# Side-chain substitutions in a minibinder against Cas5

Target, the CRISPR-associated protein Cas5 from Euryarchaeota: MQWVKLTLHFPSFFSYRIPDYSSQYALSVPLPSPSAIKLSLVATAIRTTGNVAEGERVFYAVRDADIRILPPEQIAINSVLIKRLKKKKNPTELETFEKTFGVREYVFFPDDVNLFIGCDDIDIAIKYFGMLRYLGSSDSMLYVKCIEKINEPPKSAIKAIADKEFAEAISKEPYIVYPVKDISKKAKFEQINPYSGKSGRNVFERKYYLIKARIKKGKKWKLLEIQC

Starting minibinder, 78 residues: GKLEEIMKNLSPESREVVRVLESFVRKLKKELGPDGREEIREQLYFLKDFYYKRNPDLSEEEMKEIVDAIFEEVFENQ

Computed backbone of the complex, before any changes:
Amino acid sequence: MQWVKLTLHFPSFFSYRIPDYSSQYALSVPLPSPSAIKLSLVATAIRTTGNVAEGERVFYAVRDADIRILPPEQIAINSVLIKRLKKKKNPTELETFEKTFGVREYVFFPDDVNLFIGCDDIDIAIKYFGMLRYLGSSDSMLYVKCIEKINEPPKSAIKAIADKEFAEAISKEPYIVYPVKDISKKAKFEQINPYSGKSGRNVFERKYYLIKARIKKGKKWKLLEIQC
Amino acid sequence: GKLEEIMKNLSPESREVVRVLESFVRKLKKELGPDGREEIREQLYFLKDFYYKRNPDLSEEEMKEIVDAIFEEVFENQ
């Protein structure tokens, strides 16, 4: 197991969608998911080399990687209700558009975010870590300020845990729980490759970020105070 | 403009805060349009307080001036 620390700078805000998860009641996910990190590295490798085979090499190098994150001590999250006009599926002569509502959450990191990546063959992927510019959507731009090989991540770094560990962990202490996706250990590159023509089944595995934090809330914002 | 004059006298850290706040206001203006002006102001004032507490080289009055200048720059220069 080889470990690398990346110091990530977000020059603006971080916006992360949770496609099938209710935002009605739960907090947004204030940290990038393991799957977003891993797939962004794969995409970076393909983009920089123009070579899908290099993306495949990187995919298998990081698919099973252990991802840990140490955020700033405080994180601000703003929630915004968006009204939109959307073309109706069945328009009438008088109604071509309808109002729709969505909630967008914007995450602000006032200091750098430390990312820790552990895998057996880090050298295959390490040259692409510094070229990372996005996690998921284009609205979440970042750059890597520093890359360091390390012996092990700090114990305080947040790890995404599987269902097996989840029930025991939450019984011991109160946590804020964020469901996230990781890449399944059974996933194949052709399932995530947009040029393969295959749609992915069982590509992702549900995991959970467990965060010790106090939450201060207003009507349209949250402040997370991370407790170590 | 007024925002540019303010930024000339800020530390690199404080300039970064201004850029974050301005980028967010511009994003929300695109998302909400002119009807969202008050919503954006509320969002911005919360973030002002958040960043003010973390930037000891700015007074509360200076931070308020920055926020007002950002709002003017984005909404009144059209």

The site is a surface of Cas5 strands and loops. Binder helix 2 lies against target S12, F13, V80, Y106 and F108, while helix 3 and the following loop reach target Q74, A76, N78, P110, K220 and W221. Every structure and binding outcome here is computed, not measured. Each step modifies the best design so far, called the parent.

## Step 1: F50S

Binder F50, in helix 3, rests against target A76, P110 and L223. If F50S is made, the binder is predicted to bind far worse. The variant cannot be placed reliably on Cas5, probably because a small polar serine leaves this nonpolar patch uncovered. F50 stays.

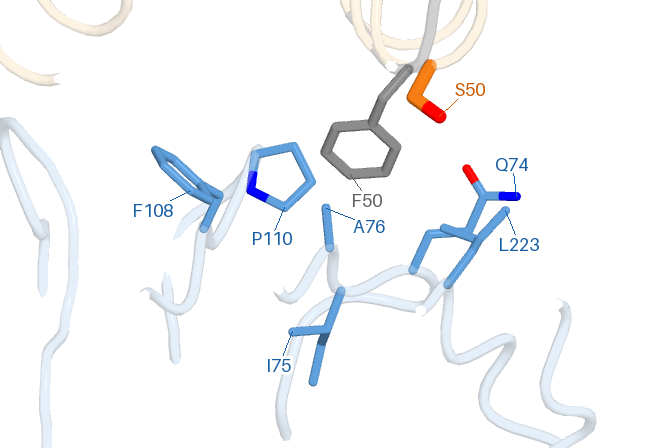
F50S overlaid on the parent's pose, with the old side chain gray, the new one orange, and target residues including A76, P110 and L223 blue. Only one of the repeated predictions is pictured each time, with dashes for its possible hydrogen bonds; some don't hold up in repeat predictions, and the text doesn't count them.

## Step 2: E39S+E42M

Both helix 3 glutamates form salt bridges with target K220. Given E39S+E42M, the binder is expected to bind worse. Its position on the target becomes uncertain. Losing both charges near the lysine is a plausible cause, though the two effects cannot be separated. Both glutamates stay.

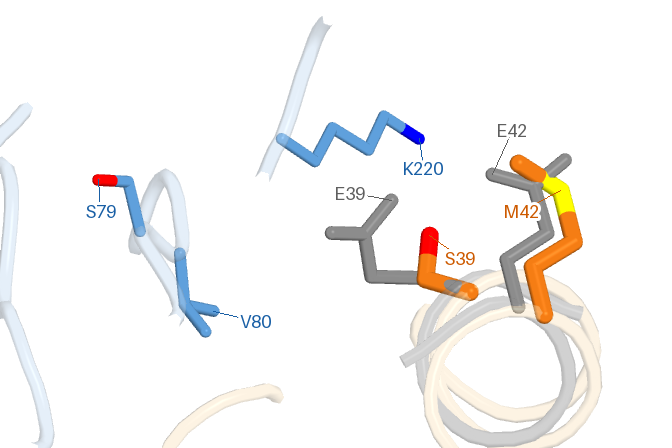
E39S+E42M overlaid on the parent's pose, with target S79, V80 and K220.

## Step 3: F46M

Binder F46, in helix 3, contacts target A76, N78 and W221. With F46M, binding is expected to fall sharply relative to the parent. No dependable binding arrangement emerges, suggesting that a flexible hydrophobic chain cannot replace the flat ring. F46 stays.

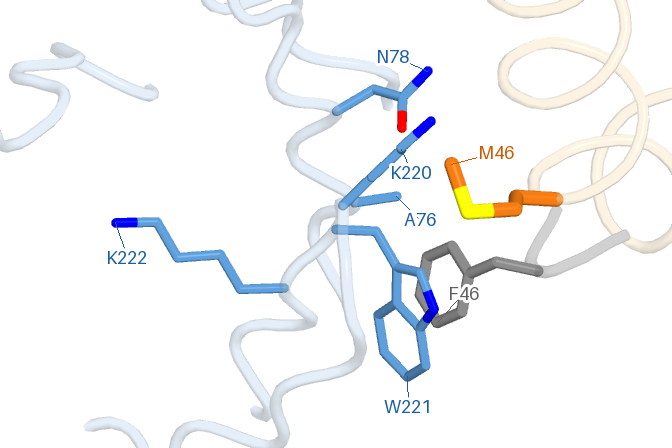
F46M beside target A76, N78 and W221.

## Step 4: R54Y+N55T

In the loop after helix 3, binder R54 hydrogen-bonds to target Q74, touches P110 and pairs with D111, while binder N55 has no lasting contact. If R54Y+N55T is made, predicted binding is far better.

Y54 lies against target P110, and T55 remains unengaged. A ring may suit the proline surface, but neither substitution can be credited alone. The contacts explain little of the gain, since the arginine's polar bonds disappear, as do some contacts of binder L32, E42 and Q43. This variant becomes the parent.

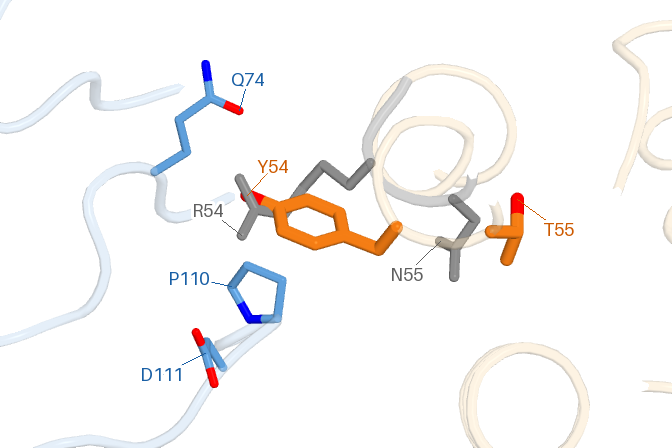
R54Y+N55T with target Q74, P110 and D111.

## Step 5: L32F

Binder L32, in helix 2, touches target V80 in this parent. Given L32F, the binder is predicted to bind far worse. The ring reaches target L81 and I82 as well as V80, so broader contact is no guarantee of improvement. Its bulk may fit poorly here, and L32 stays.

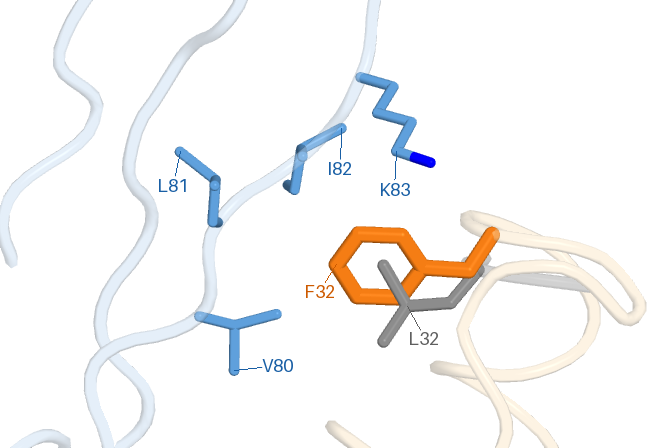
L32F beside target V80, L81, I82 and K83.

## Step 6: K27H

Binder K27, in helix 2, lies against target F13 and Y106 and forms a salt bridge with D139, but it also sits near the positive R104. With K27H, binding is expected to increase.

H27 keeps both aromatic neighbours and hydrogen-bonds to target Y106. That bond and relief from charge repulsion may outweigh the lost salt bridge. Elsewhere, binder L32 regains target I82, and binder E42 regains target K220. H27 is carried forward.

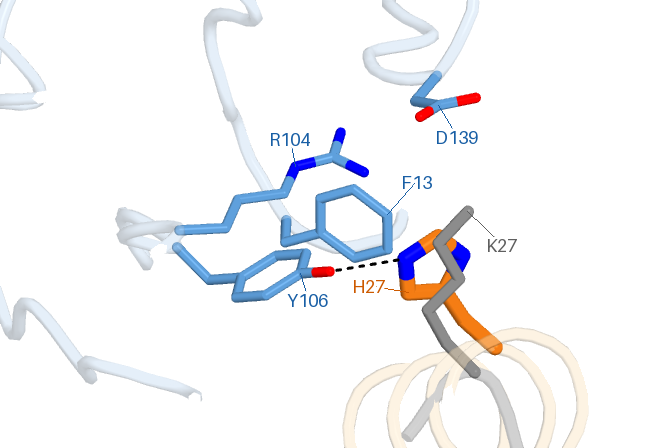
K27H among target F13, R104, Y106 and D139.

## Step 7: L32F with H27 present

Binder L32 now touches both target V80 and I82. If L32F is made in this parent, modelled binding is worse. The ring again adds target L81, and binder H27 picks up target D139. Results in both backgrounds suggest that leucine's smaller, branched shape fits better, and it stays.

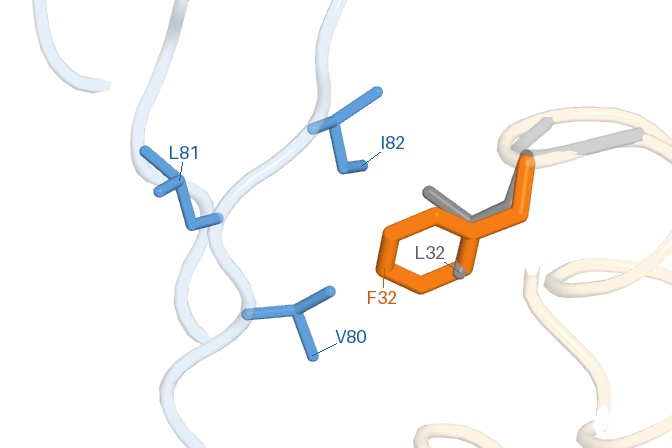
L32F with target V80, L81 and I82.

## Step 8: H27F+E39D

Binder H27 touches target F13 and hydrogen-bonds to Y106, while binder E39 pairs with target K220. Given H27F+E39D, the binder is expected to bind far worse.

F27 keeps the aromatic contacts without the hydrogen bond, and D39 keeps the salt bridge. Binder V20 and S23 lose target S12, and binder L28 loses target Y106. Helix 2 may have shifted, though either substitution could be responsible. Neither is kept.

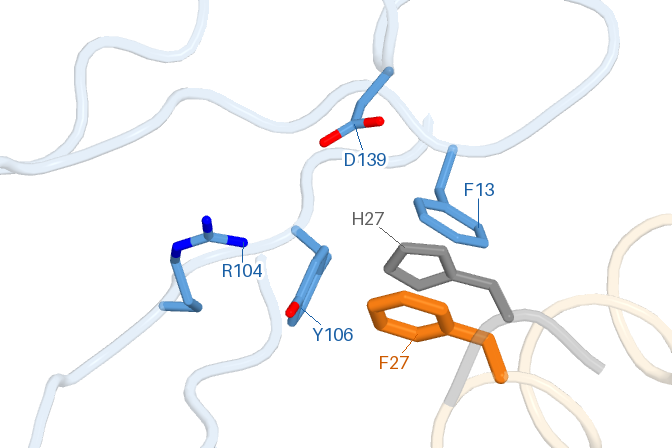
H27F with target F13, R104, Y106 and D139.

## Step 9: Y54S

In this parent, binder Y54 covers target P110 and hydrogen-bonds to Q74. With Y54S, binding is expected to decrease. Serine only grazes the proline and makes no bond to the glutamine, which suggests that this loop position needs a larger side chain to reach them. Y54 stays.

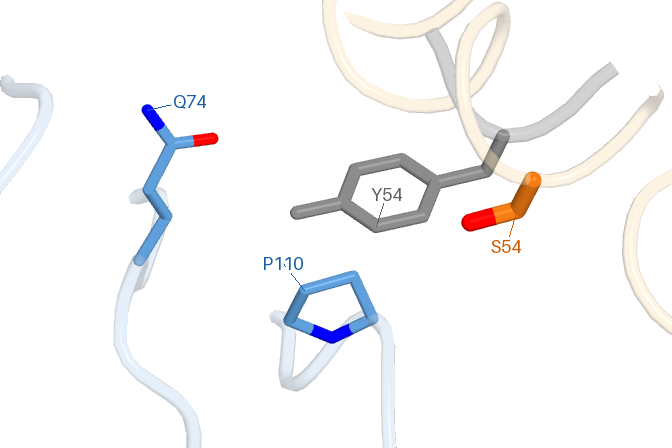
Y54S beside target Q74 and P110.

## Step 10: F24M

Binder F24, in helix 2, sits among target F13, Y106 and F108. If F24M is made, the binder is predicted to bind far worse. There is no reliable pose to inspect, but this aromatic cluster probably favors a rigid ring over methionine. F24 stays.

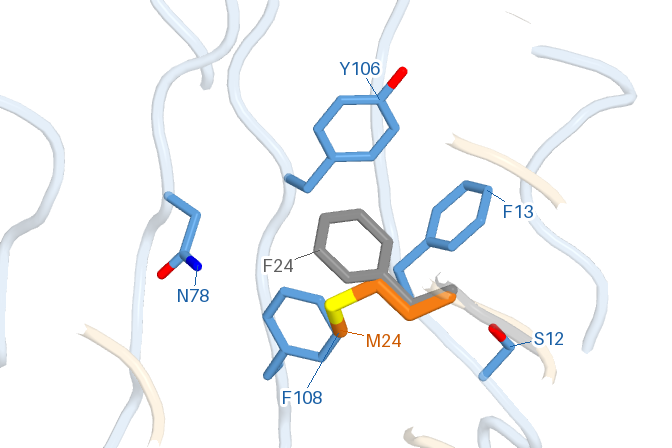
F24M overlaid on the parent's pose, with target F13, Y106 and F108.

## Step 11: K53L

Binder K53, in the loop, hydrogen-bonds to target Q74 in this parent. Given K53L, the binder is expected to bind far worse. Leucine finds no stable partner, while binder F50 loses target I75 and binder L32 loses target I82. The lysine's bond may help seat the adjacent helix, and K53 stays.

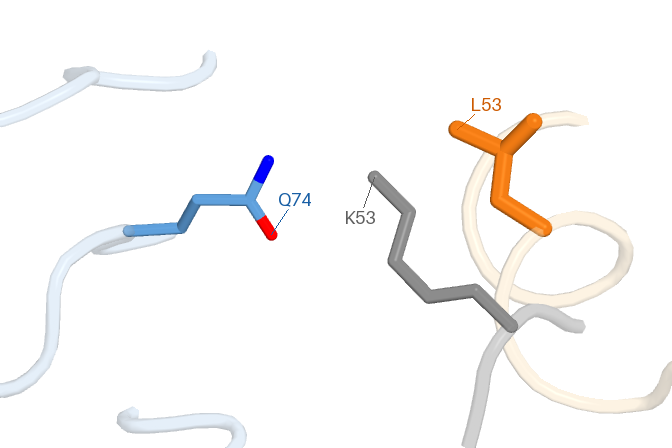
K53L near target Q74.

## Step 12: F50L

Binder F50 now spans target Q74, I75, A76, P110 and L223. With F50L, predicted binding drops far below the parent's. Leucine reaches only Q74 and P110 of these, and contacts shift elsewhere, with binder E42 losing its salt bridge. Together with F50S, this suggests that the patch needs the ring's full breadth as well as its hydrophobicity. F50 stays.

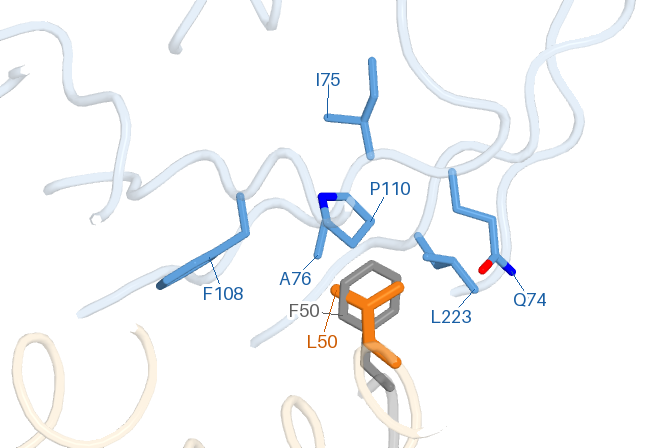
F50L among target Q74, I75, A76, P110 and L223.

## Step 13: S23N

Binder S23, in helix 2, hydrogen-bonds to target S12. If S23N is made, the binder is predicted to bind about equally well. Asparagine bonds to the backbone of target P11 and rests against S12, which gains backbone hydrogen bonds with binder V20 and F24. One polar arrangement seems to replace another, and the parent keeps S23.

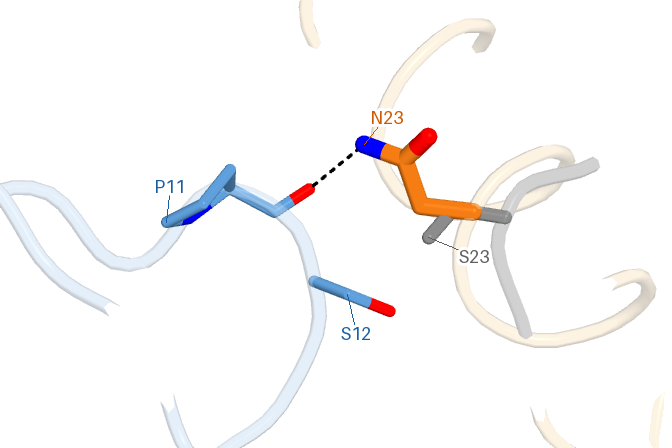
S23N with target P11 and S12.

## Step 14: P56S

Binder P56 is a loop residue with no persistent target contact. Given P56S, the binder is expected to bind much as before. Serine is also unengaged, consistent with a position outside the interface. P56 stays.

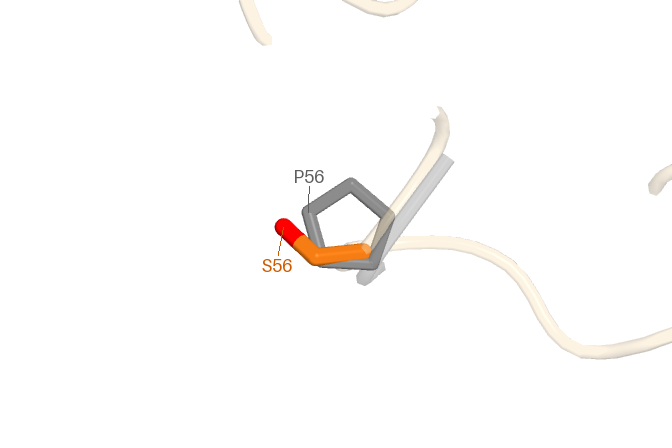
P56S, with no target residue near enough to be drawn.

## Step 15: E13K

Binder E13, in helix 2, has no regular partner on Cas5. With E13K, binding is expected to increase relative to the parent. Lysine hydrogen-bonds to the backbone of target P110. The likely advantage is that its amine can donate to a carbonyl oxygen, which a carboxylate cannot. K13 is carried forward.

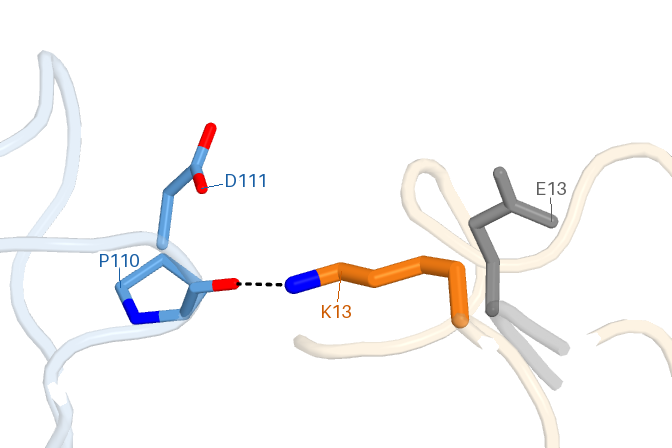
E13K beside target P110 and D111.

## Step 16: E31D+P56S

Binder E31, in helix 2, now only brushes target I82, R104 and Y106, and binder P56 remains unengaged. If E31D+P56S is made, predicted binding is worse.

D31 forms a salt bridge with target R104, while S56 finds no partner. Because P56S alone is neutral in the previous parent, E31D is the likelier cause, though its contacts do not explain the loss. Neither substitution is kept.

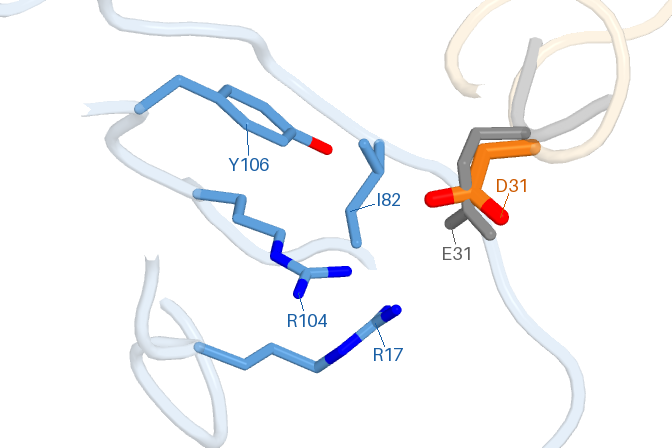
E31D with target R17, I82, R104 and Y106.

## The design with E13K+K27H+R54Y+N55T

The best design overall has a confidently modelled interface and is predicted to bind far better than the starting one.

Final sequence: GKLEEIMKNLSPKSREVVRVLESFVRHLKKELGPDGREEIREQLYFLKDFYYKYTPDLSEEEMKEIVDAIFEEVFENQ

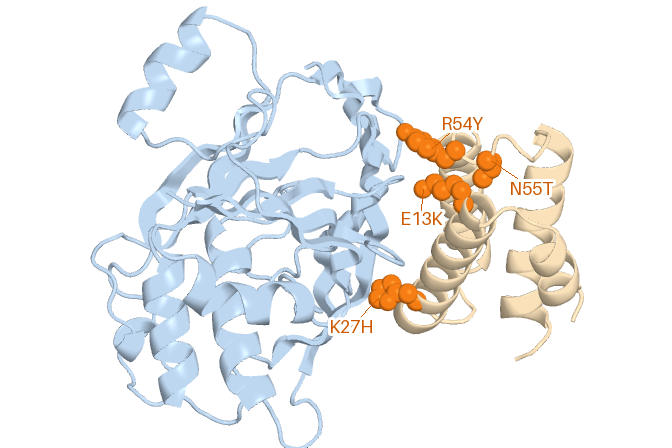
The final complex, with Cas5 pale blue, the binder pale orange, and the side chains changed by E13K+K27H+R54Y+N55T as orange spheres.

## What Cas5 wants from a binder

The predictions favor an aromatic core: binder F24 against target F13, Y106 and F108, binder F46 against target A76, N78 and W221, and binder F50 across target A76, P110 and L223.

Around that core, they favor side chains that can hydrogen-bond. Binder K13 reaches the backbone of target P110, binder K53 reaches target Q74, and binder H27 bonds to target Y106. Tyrosine does better than serine at binder position 54, over target P110. The glutamates at binder positions 39 and 42 are worth keeping near target K220, although neither is tested alone. Binder positions 23 and 56 tolerate asparagine and serine, respectively.

The predictions argue against replacing the core rings with smaller or more flexible side chains, putting leucine at binder position 53, or enlarging binder L32 to phenylalanine, even though that ring touches more of the target.